How does an antibody grip a surface where acidic and basic side chains sit among hydrophobic ones? Burying a greasy group is usually favorable, but stripping water from a charge costs energy unless a partner compensates. That is the problem posed by the strands and helices of our target, a RelE/StbE family mRNA interferase toxin from an Actinomycetes bacterium.

The target sequence: MMPFKLEFLDLAFDEWCKLDSAVATRLRKKLDRRLEQPRIESQRLHGTLADCFKIRDDKSGSRVVYVIEDDEHVVLVVSVGKRADGAAYRIAEARRD

The starting antibody Fv: VH: EVQLVESGGSVVQPGRALRLSCAASGITLKDRDMYWVRQAPGKGLEWLGYIGRKRTYRYYADSVKGRFTISRDNSKNTLYLQMNSLRIEDTAVYYCAKLESSMSSFFYAMGVWGQGTTVTVSS VL: QSVLTQPRSVSGSPGQSVTISCTGTSSKRWQNMPYSWYQQHPGKAPKFMIYDDSKRPSGVPDRFSGSKSGNTASLIISGLQAEDEADYYCSSQITYRHQVFGGGTQLTVL

Backbone model:
Amino acid sequence: MMPFKLEFLDLAFDEWCKLDSAVATRLRKKLDRRLEQPRIESQRLHGTLADCFKIRDDKSGSRVVYVIEDDEHVVLVVSVGKRADGAAYRIAEARRD
Amino acid sequence: EVQLVESGGSVVQPGRALRLSCAASGITLKDRDMYWVRQAPGKGLEWLGYIGRKRTYRYYADSVKGRFTISRDNSKNTLYLQMNSLRIEDTAVYYCAKLESSMSSFFYAMGVWGQGTTVTVSS
Amino acid sequence: QSVLTQPRSVSGSPGQSVTISCTGTSSKRWQNMPYSWYQQHPGKAPKFMIYDDSKRPSGVPDRFSGSKSGNTASLIISGLQAEDEADYYCSSQITYRHQVFGGGTQLTVL
């Protein structure tokens, strides 16, 4: 089974670039592993972000929030940081084409 | 062995159009991310744009946005660069390049390059 | 002007080591971005030399190595040989898919 392809919204990539390097290194490793099987129900978010999953860095509390685009075999990162404010809006904008 | 061969470079006048081709062998382009890069005489490398495996993932450098279009014909295993409204500063050697496939999410490098095709824009 | 700054030229003698630097304009952005390096001989296409800061593709001699500290990536060439005389480009990304190249460094082997 092929791993999922990683994609970033531009705003999420800007947030990734602001991470401390130690945090980014730890999250990069977790993200690379998650791409093999990205649908982990215990990591699903709730409410308006119920389509999203998270990867958390335990030391900093920072997290990567993503959606799975199954038909494209893509994990799309929509938010990076300690809060996911506005992630639902970002997802709606991406889905408008 | 993976090979990329560019063709279609010529001498053209400003304002004209030209289509470059990048024929691939040893791989199938359908599922590959591809770049175009150019190099003006005596200058460095300039990234021009990207086409992903999905048609919706195409990005262009500001210097060529709106004038150049990257496309792919999977039945011919060939990548194209359509160059419209050519300018003297578009004079360069044009390369296609395949991104290195990797399990790492953050590995983005041009692992295989073509030999280049030369475009000269002059009046 | 590139957001990745390389020295215009470096030189070394056969058997010595040289280091080519590549410095990003914002230390925090570039700390988290992987770098790649390309070698280009006159009239030839660039050759893929280093990826993910320090990894060598198959077929690249182990005397080529890479490292990164903060916003500065380095290509180290040990045991310098005459055929190493070439232009060297670093590359990284400014958005997820938008690559940028450094301005290039001319290595002369004296």
């Amino acid at each position: 089974m092929m791993p999922f392809k990683l994609e970033f919204l531009d705003l999420a990539f800007d947030e990734w670039c602001k991470l401390d390097s130690a945090v980014a290194t730890r999250l990069r490793k977790k993200l690379d592993r998650r791409l093999e099987q990205p649908r982990i129900e215990s990591q699903r978010l709730h409410g308006t972000l119920a389509d999203c999953f998270k990867i958390r860095d335990d030391k900093s509390g920072s997290r990567v929030v993503y959606v799975i685009e199954d038909d494209e075999h893509v994990v799309l990162v929509v938010s990076v940081g300690k809060r996911a404010d506005g992630a639902a809006y970002r997802i709606a904008e991406a889905r408008r084409d | 062995e993976v090979q990329l061969v560019e063709s279609g470079g010529s001498v053209v006048q400003p304002g004209r159009a030209l289509r470059l081709s990048c024929a691939a062998s040893g791989i199938t382009l359908k599922d590959r991310d591809m770049y175009w890069v150019r190099q003006a005489p005596g200058k460095g490398l300039e990234w021009l744009g990207y086409i992903g495996r999905k048609r919706t993932y195409r990005y262009y450098a500001d210097s060529v946005k709106g004038r150049f279009t990257i496309s792919r014909d999977n039945s011919k295993n060939t990548l194209y660069l359509q160059m419209n409204s050519l300018r003297i500063e578009d004079t360069a050697v044009y390369y296609c390049a395949k991104l290195e496939s990797s399990m790492s999410s953050f590995f983005y490098a041009m692992g295989v390059w073509g030999q280049g095709t030369t475009v000269t824009v002059s009046s | 002007q590139s957001v990745l700054t390389q020295p215009r030229s470096v030189s070394g003698s056969p058997g010595q080591s040289v280091t080519i630097s590549c410095t990003g304009t914002s230390s925090k952005r570039w700390q988290n971005m992987p770098y790649s390096w390309y070698q280009q001989h006159p009239g030839k296409a660039p050759k893929f030399m280093i990826y993910d800061d320090s990894k060598r593709p198959s077929g690249v001699p182990d005397r080529f190595s890479g490292s990164k500290s903060g916003n500065t990536a380095s290509l180290i060439i040990s045991g310098l040989q005459a055929e190493d005389e070439a232009d060297y480009y670093c590359s990284s990304q400014i958005t997820y898919r938008h690559q940028v190249f450094g301005g290039g460094t001319q290595l002369t082997v004296l």

Everything said here about structures and binding rests on computational prediction, with nothing measured. Numbering is sequential along each chain; antibody residues are marked heavy or light, and all others belong to the target. Each mutant is compared with the parent sequence, the best design so far.

## Light 52

Would the antibody bind better or worse after D to N at light position 52? Neither; the prediction is similar. In CDR-L2, the aspartate forms a salt bridge with target R28, which the neutral asparagine only grazes. The bridge seems to contribute little on balance, and the parent sequence stays.

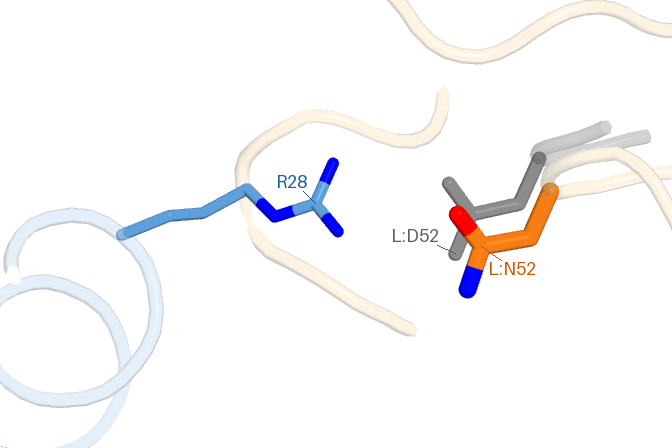
D to N at light position 52 beside target R28, with the old side chain gray, the new one orange and the target blue. Each close-up shows one of several predicted models, with close polar atoms joined by dashes; a bond that most other predictions lack is treated as absent in the text.

## Heavy 52 and 57

Can you say whether G to H at heavy position 52, with Y to I at heavy position 57, raises binding? It does, in the prediction. Within CDR-H2, the histidine brushes target E7, while the isoleucine gives up the tyrosine's packing there. Heavy R53 and heavy R55 gain salt bridges to E7 and E69 respectively, and heavy D33 loses its bridge to K5. The loop may now meet the acidic strands more comfortably, though neither substitution can be credited alone. Both carry forward.

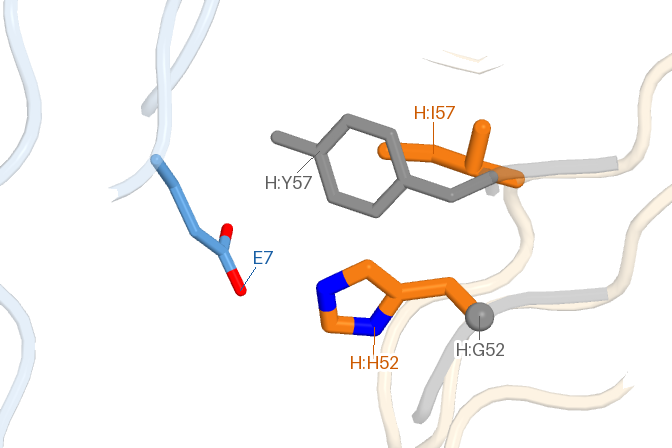
G to H at heavy position 52 and Y to I at heavy position 57 near target E7, with the old binder overlaid on the new pose.

## Light 55

Does K to E at light position 55 reduce binding? No, predicted binding holds. Neither side chain makes a lasting target contact from this CDR-L2 position, which may be why reversing the charge matters so little. We keep the lysine.

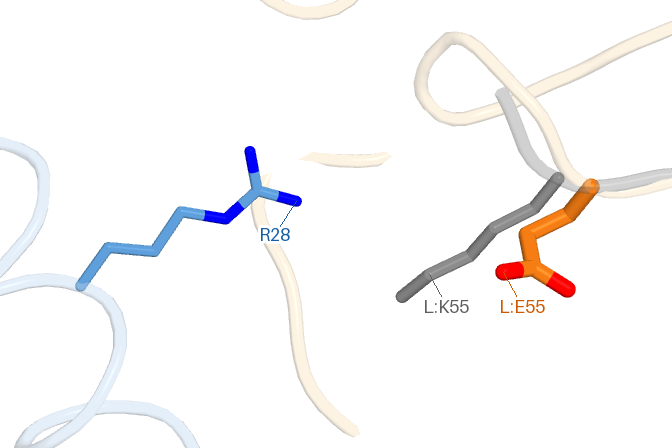
K to E at light position 55, with target R28.

## Light 96

Should we expect better or worse binding after Y to A at light position 96? Better, by the prediction. The CDR-L3 tyrosine hydrogen-bonds to the backbone of target L6 and lies against E7, F8 and F13. Alanine gives up that bond and nestles against F8, D10 and F13, while light N32 gains a backbone hydrogen bond to W16. Perhaps the ring's bulk costs more than its contacts repay. Alanine joins the parent sequence.

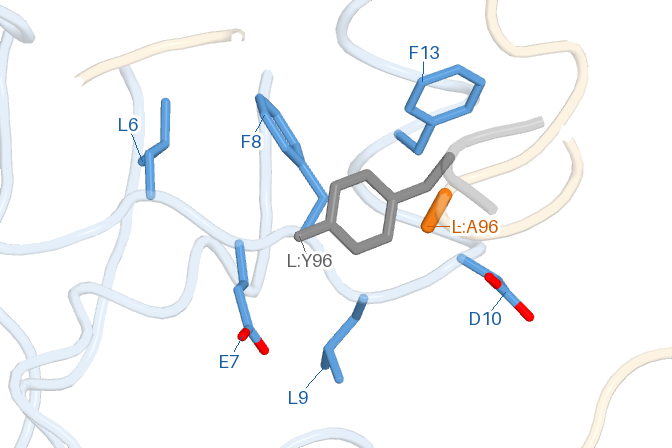
Y to A at light position 96, with target L6 through D10 and F13.

## Heavy 103

Does M to S at heavy position 103 raise binding? It doesn't; computed binding is flat. This CDR-H3 methionine has no consistent partner, and serine only skims target P3, so little is traded. The parent sequence stands.

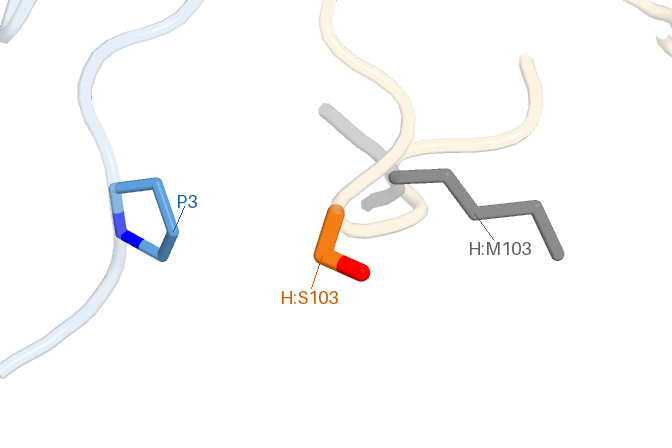
M to S at heavy position 103, near target P3.

## Heavy 101

Does S to W at heavy position 101 weaken binding? No, it is predicted to hold. The CDR-H3 serine rests against target K5; tryptophan reaches F4 as well, and heavy M103 settles against P3. Extra contact brings no evident advantage, so serine stays.

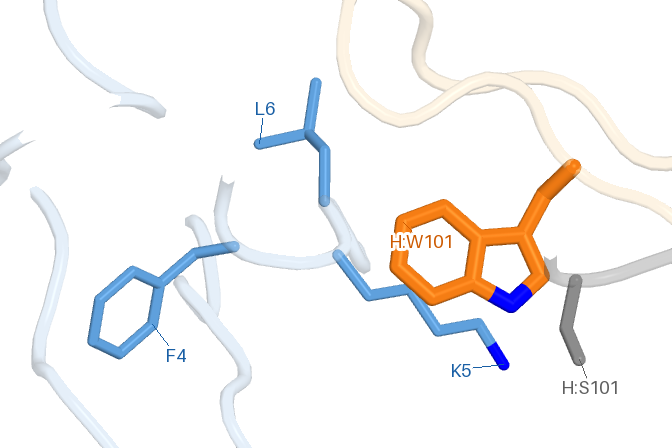
S to W at heavy position 101, with target F4, K5 and L6.

## Heavy 109

Is binding better or worse after A to G at heavy position 109? Neither; it is expected to be similar. Neither residue engages the target steadily from this part of CDR-H3, and the methyl group appears dispensable. The parent sequence is unchanged.

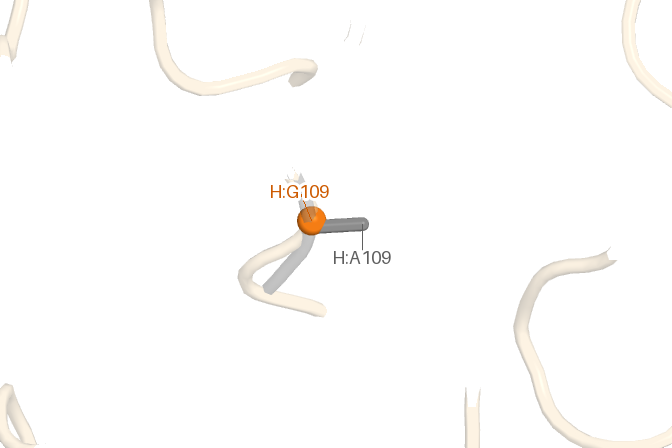
A to G at heavy position 109, with no target residue close enough to draw.

## Light 28

Would you say K to R at light position 28 raises binding? It doesn't; the prediction is level. The CDR-L1 lysine hovers at the edge of target C17 through D20. Arginine hydrogen-bonds to the K18 backbone and leans on L19 and D20, but ordering a flexible side chain may offset that gain. Lysine remains.

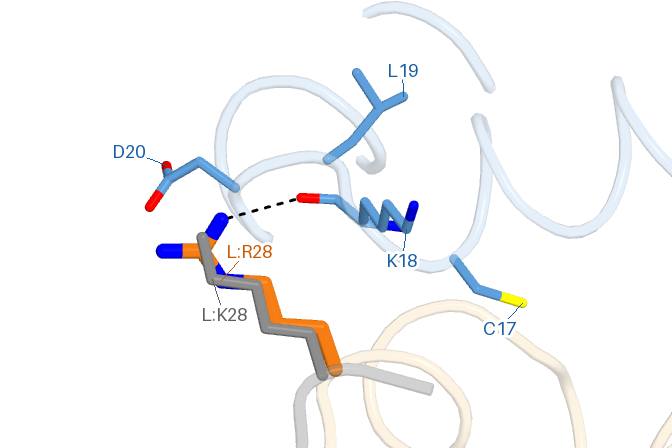
K to R at light position 28, alongside target C17 through D20.

## Heavy 53

Does R to H at heavy position 53 reduce binding? No, modelled binding holds. This CDR-H2 arginine's salt bridges to target E7 and E72 give way to a hydrogen bond from histidine to the E72 backbone. The new bond may compensate, or the bridges may be worth little. We keep arginine.

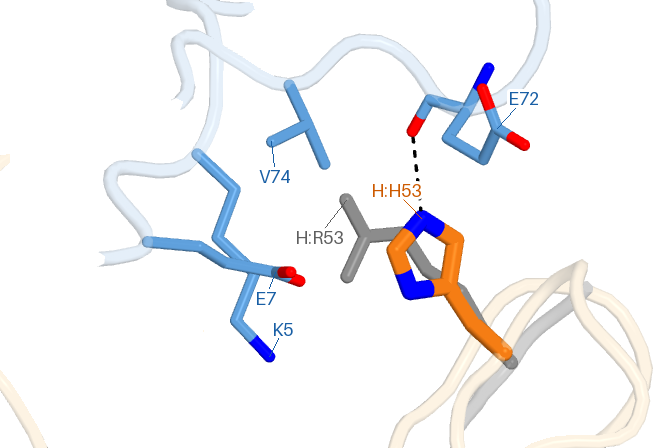
R to H at heavy position 53 near target K5, E7, E72 and V74, with the old binder overlaid on the new pose.

## Light 52 again

Would the antibody bind better or worse after D to E at light position 52? Worse, the prediction suggests. The salt bridge to target R28 survives, but heavy R55 loses its bridge to E69 and light N32 its backbone hydrogen bond to W16. Since asparagine is tolerated here, length may matter more than charge, with the extra methylene nudging the interface. Aspartate stays.

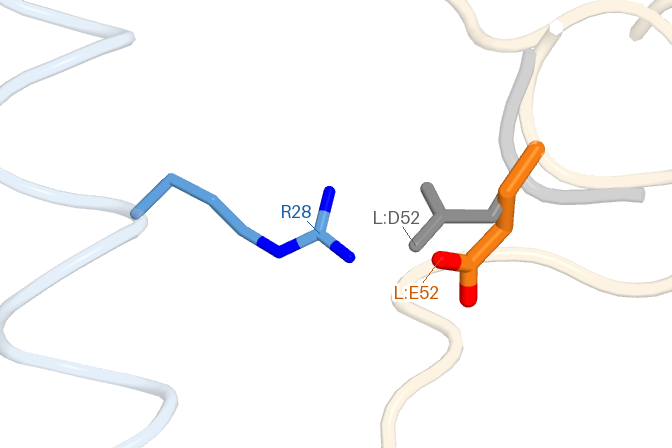
D to E at light position 52, beside target R28.

## Light 32

Can you say whether N to H at light position 32 raises binding? It doesn't; it lowers predicted binding. The CDR-L1 asparagine hydrogen-bonds to the target backbone at W16, C17 and L19. Histidine presses against W16, C17, S21 and A24 but retains only the bond to L19, and light R29 loses its salt bridge to D14. A compact amide probably fits this helix end better than a ring. The mutant is dropped.

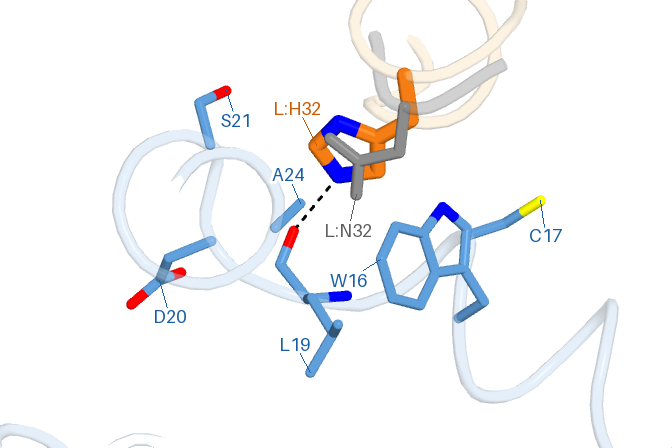
N to H at light position 32, among target W16, C17, L19, S21 and A24.

## Heavy 106

Does F to Y at heavy position 106 reduce binding? Yes, it is predicted to. From CDR-H3, phenylalanine sits against target L6, F8, W16 and R28. Tyrosine keeps L6 and R28 but loses the aromatic partners. Its hydroxyl is plausibly hard to bury in this largely hydrophobic patch, and we retain phenylalanine.

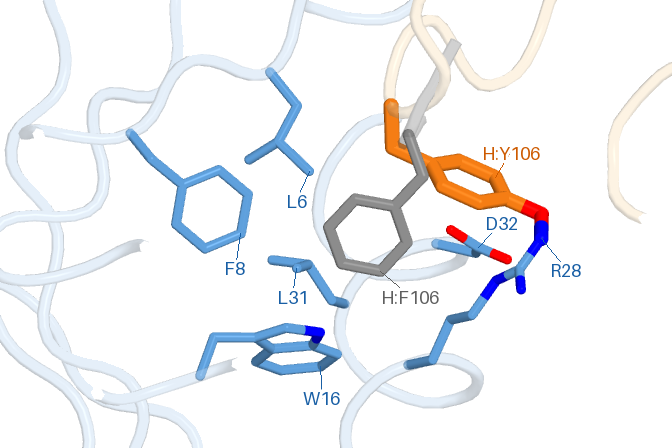
F to Y at heavy position 106, among target L6, F8, W16 and R28.

## Heavy 55 and light 29

Is binding better or worse after R to A at heavy position 55 and R to N at light position 29? Neither; it computes as similar. The heavy arginine's salt bridge to target E69 disappears. The light position trades a bridge to D14 and packing against C17 for hydrogen bonds to the C17 and L19 backbone. Gains and losses may cancel, and neither substitution is kept.

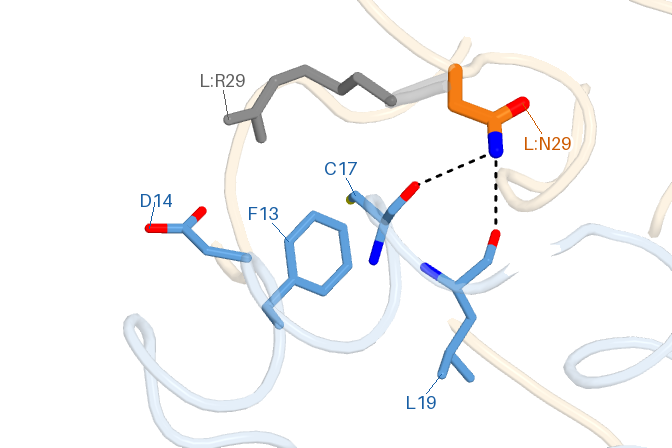
R to N at light position 29, with target F13, D14, C17 and L19.

## Heavy 99

Would you say L to E at heavy position 99 raises binding? It does, according to the prediction. The CDR-H3 leucine has no stable hold on the target, whereas glutamate forms a salt bridge with K5. Light Q31 and light M33 also pick up packing against S21 and C17 respectively, though heavy R55 lets go of E69. Having lost heavy D33 earlier, target K5 probably benefits from a new countercharge. Glutamate enters the parent sequence.

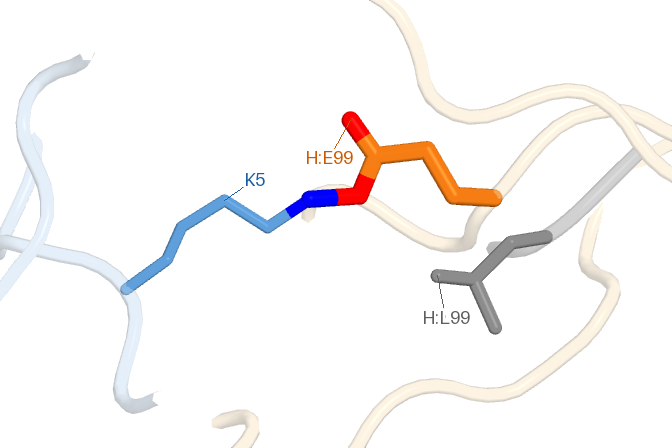
L to E at heavy position 99, beside target K5.

## Heavy 103 and light 95

Does M to S at heavy position 103, with T to S at light position 95, reduce binding? No, computed binding is steady. The methionine now rests on target P3, a contact serine loses, while either residue at the CDR-L3 position merely grazes F13. These contacts look peripheral, and the parent sequence stands.

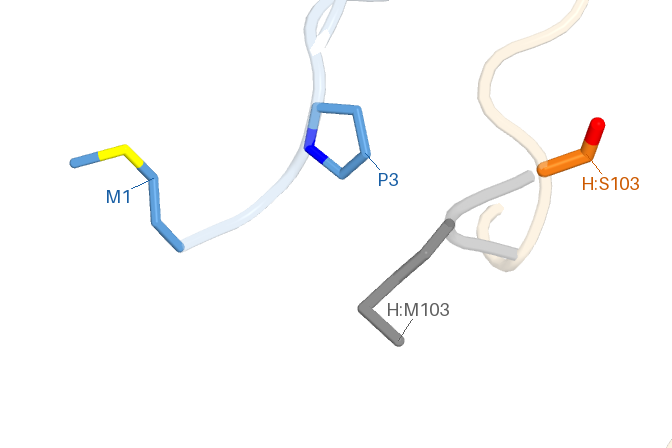
M to S at heavy position 103, with target M1 and P3.

## Heavy 52 and light 32

Would binding be better or worse after H to Y at heavy position 52 and N to W at light position 32? Far worse, in the prediction. The histidine's hydrogen bond to target E7 is replaced by tyrosine contacts with K5, E72 and the H73 backbone. Tryptophan lies against W16, C17 and A24 but forfeits the asparagine's hydrogen bonds, and the antibody shifts on the target. This echoes the earlier ring at light position 32, although either substitution could contribute. Both are discarded.

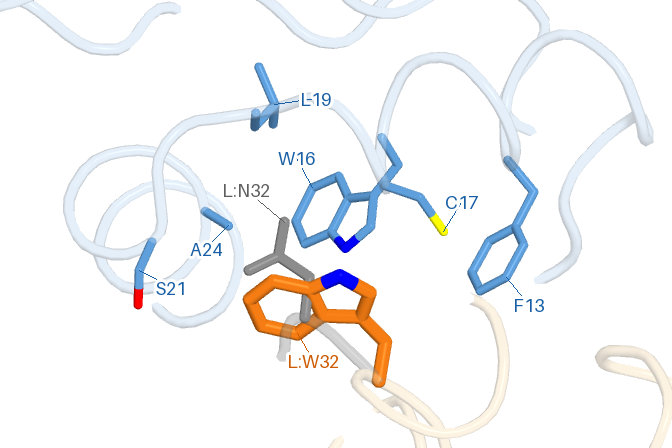
N to W at light position 32, among target F13, W16, C17, L19, S21 and A24.

## Light 97

Does R to Y at light position 97 raise binding? It doesn't; modelled binding is flat. The CDR-L3 arginine pairs with target D10, whereas tyrosine lies against E7 and hydrogen-bonds to it. Exchanging acidic partners appears an even trade, so arginine stays.

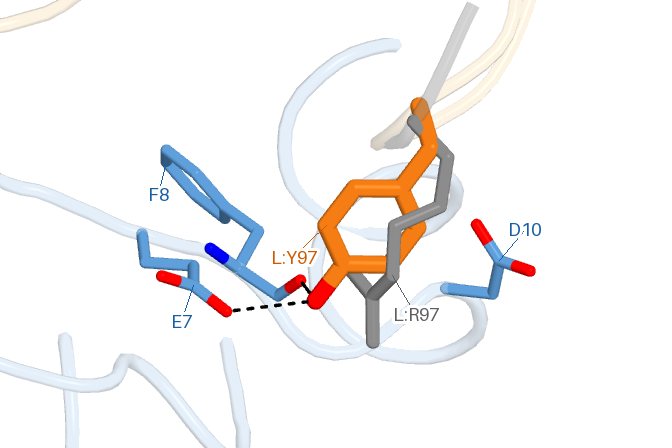
R to Y at light position 97, with target E7, F8 and D10.

## Heavy 108 and light 31

Does Y to S at heavy position 108, with Q to G at light position 31, reduce binding? No, it is expected to hold. The CDR-H3 tyrosine touches target K5 and E7 and hydrogen-bonds to E7; serine bonds to K5 instead. In CDR-L1, glycine loses the glutamine's contact with S21. The contacts don't clearly explain why these losses are tolerated. Neither substitution carries forward.

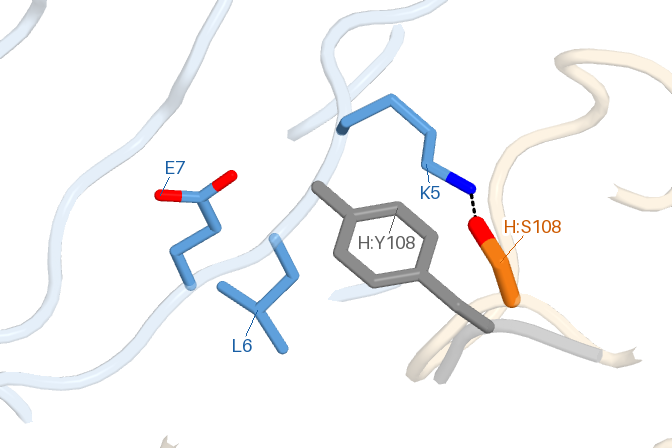
Y to S at heavy position 108, with target K5, L6 and E7.

## What this target asks of a binder

The best design combines G to H at heavy position 52, Y to I at heavy position 57, L to E at heavy position 99 and Y to A at light position 96. It is predicted to bind far better than the start, with moderate confidence in the modelled interface.

Its sequence: VH: EVQLVESGGSVVQPGRALRLSCAASGITLKDRDMYWVRQAPGKGLEWLGYIHRKRTIRYYADSVKGRFTISRDNSKNTLYLQMNSLRIEDTAVYYCAKEESSMSSFFYAMGVWGQGTTVTVSS VL: QSVLTQPRSVSGSPGQSVTISCTGTSSKRWQNMPYSWYQQHPGKAPKFMIYDDSKRPSGVPDRFSGSKSGNTASLIISGLQAEDEADYYCSSQITARHQVFGGGTQLTVL

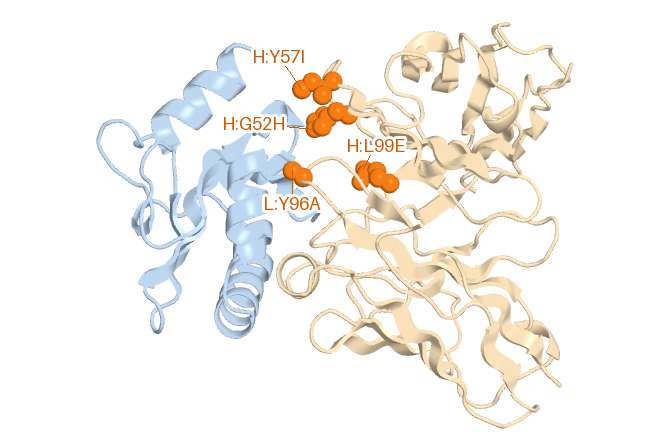
The final complex, with the target pale blue, the binder pale orange and side chains that differ from the start as orange spheres.

So what do the predictions favor? They favor phenylalanine at heavy position 106 against target L6, W16 and R28, and asparagine at light position 32 to bond with the backbone of W16, C17 and L19. They prefer a small side chain at light position 96 beside F8 and F13, an acid at heavy position 99 for K5, and histidine at heavy position 52 near E7, tested only together with isoleucine at heavy position 57.

They discourage rings at light position 32, a ring hydroxyl at heavy position 106 and a longer acid at light position 52. Several other salt bridges can be traded away without predicted loss, so ask how a side chain fits before valuing it for its charge.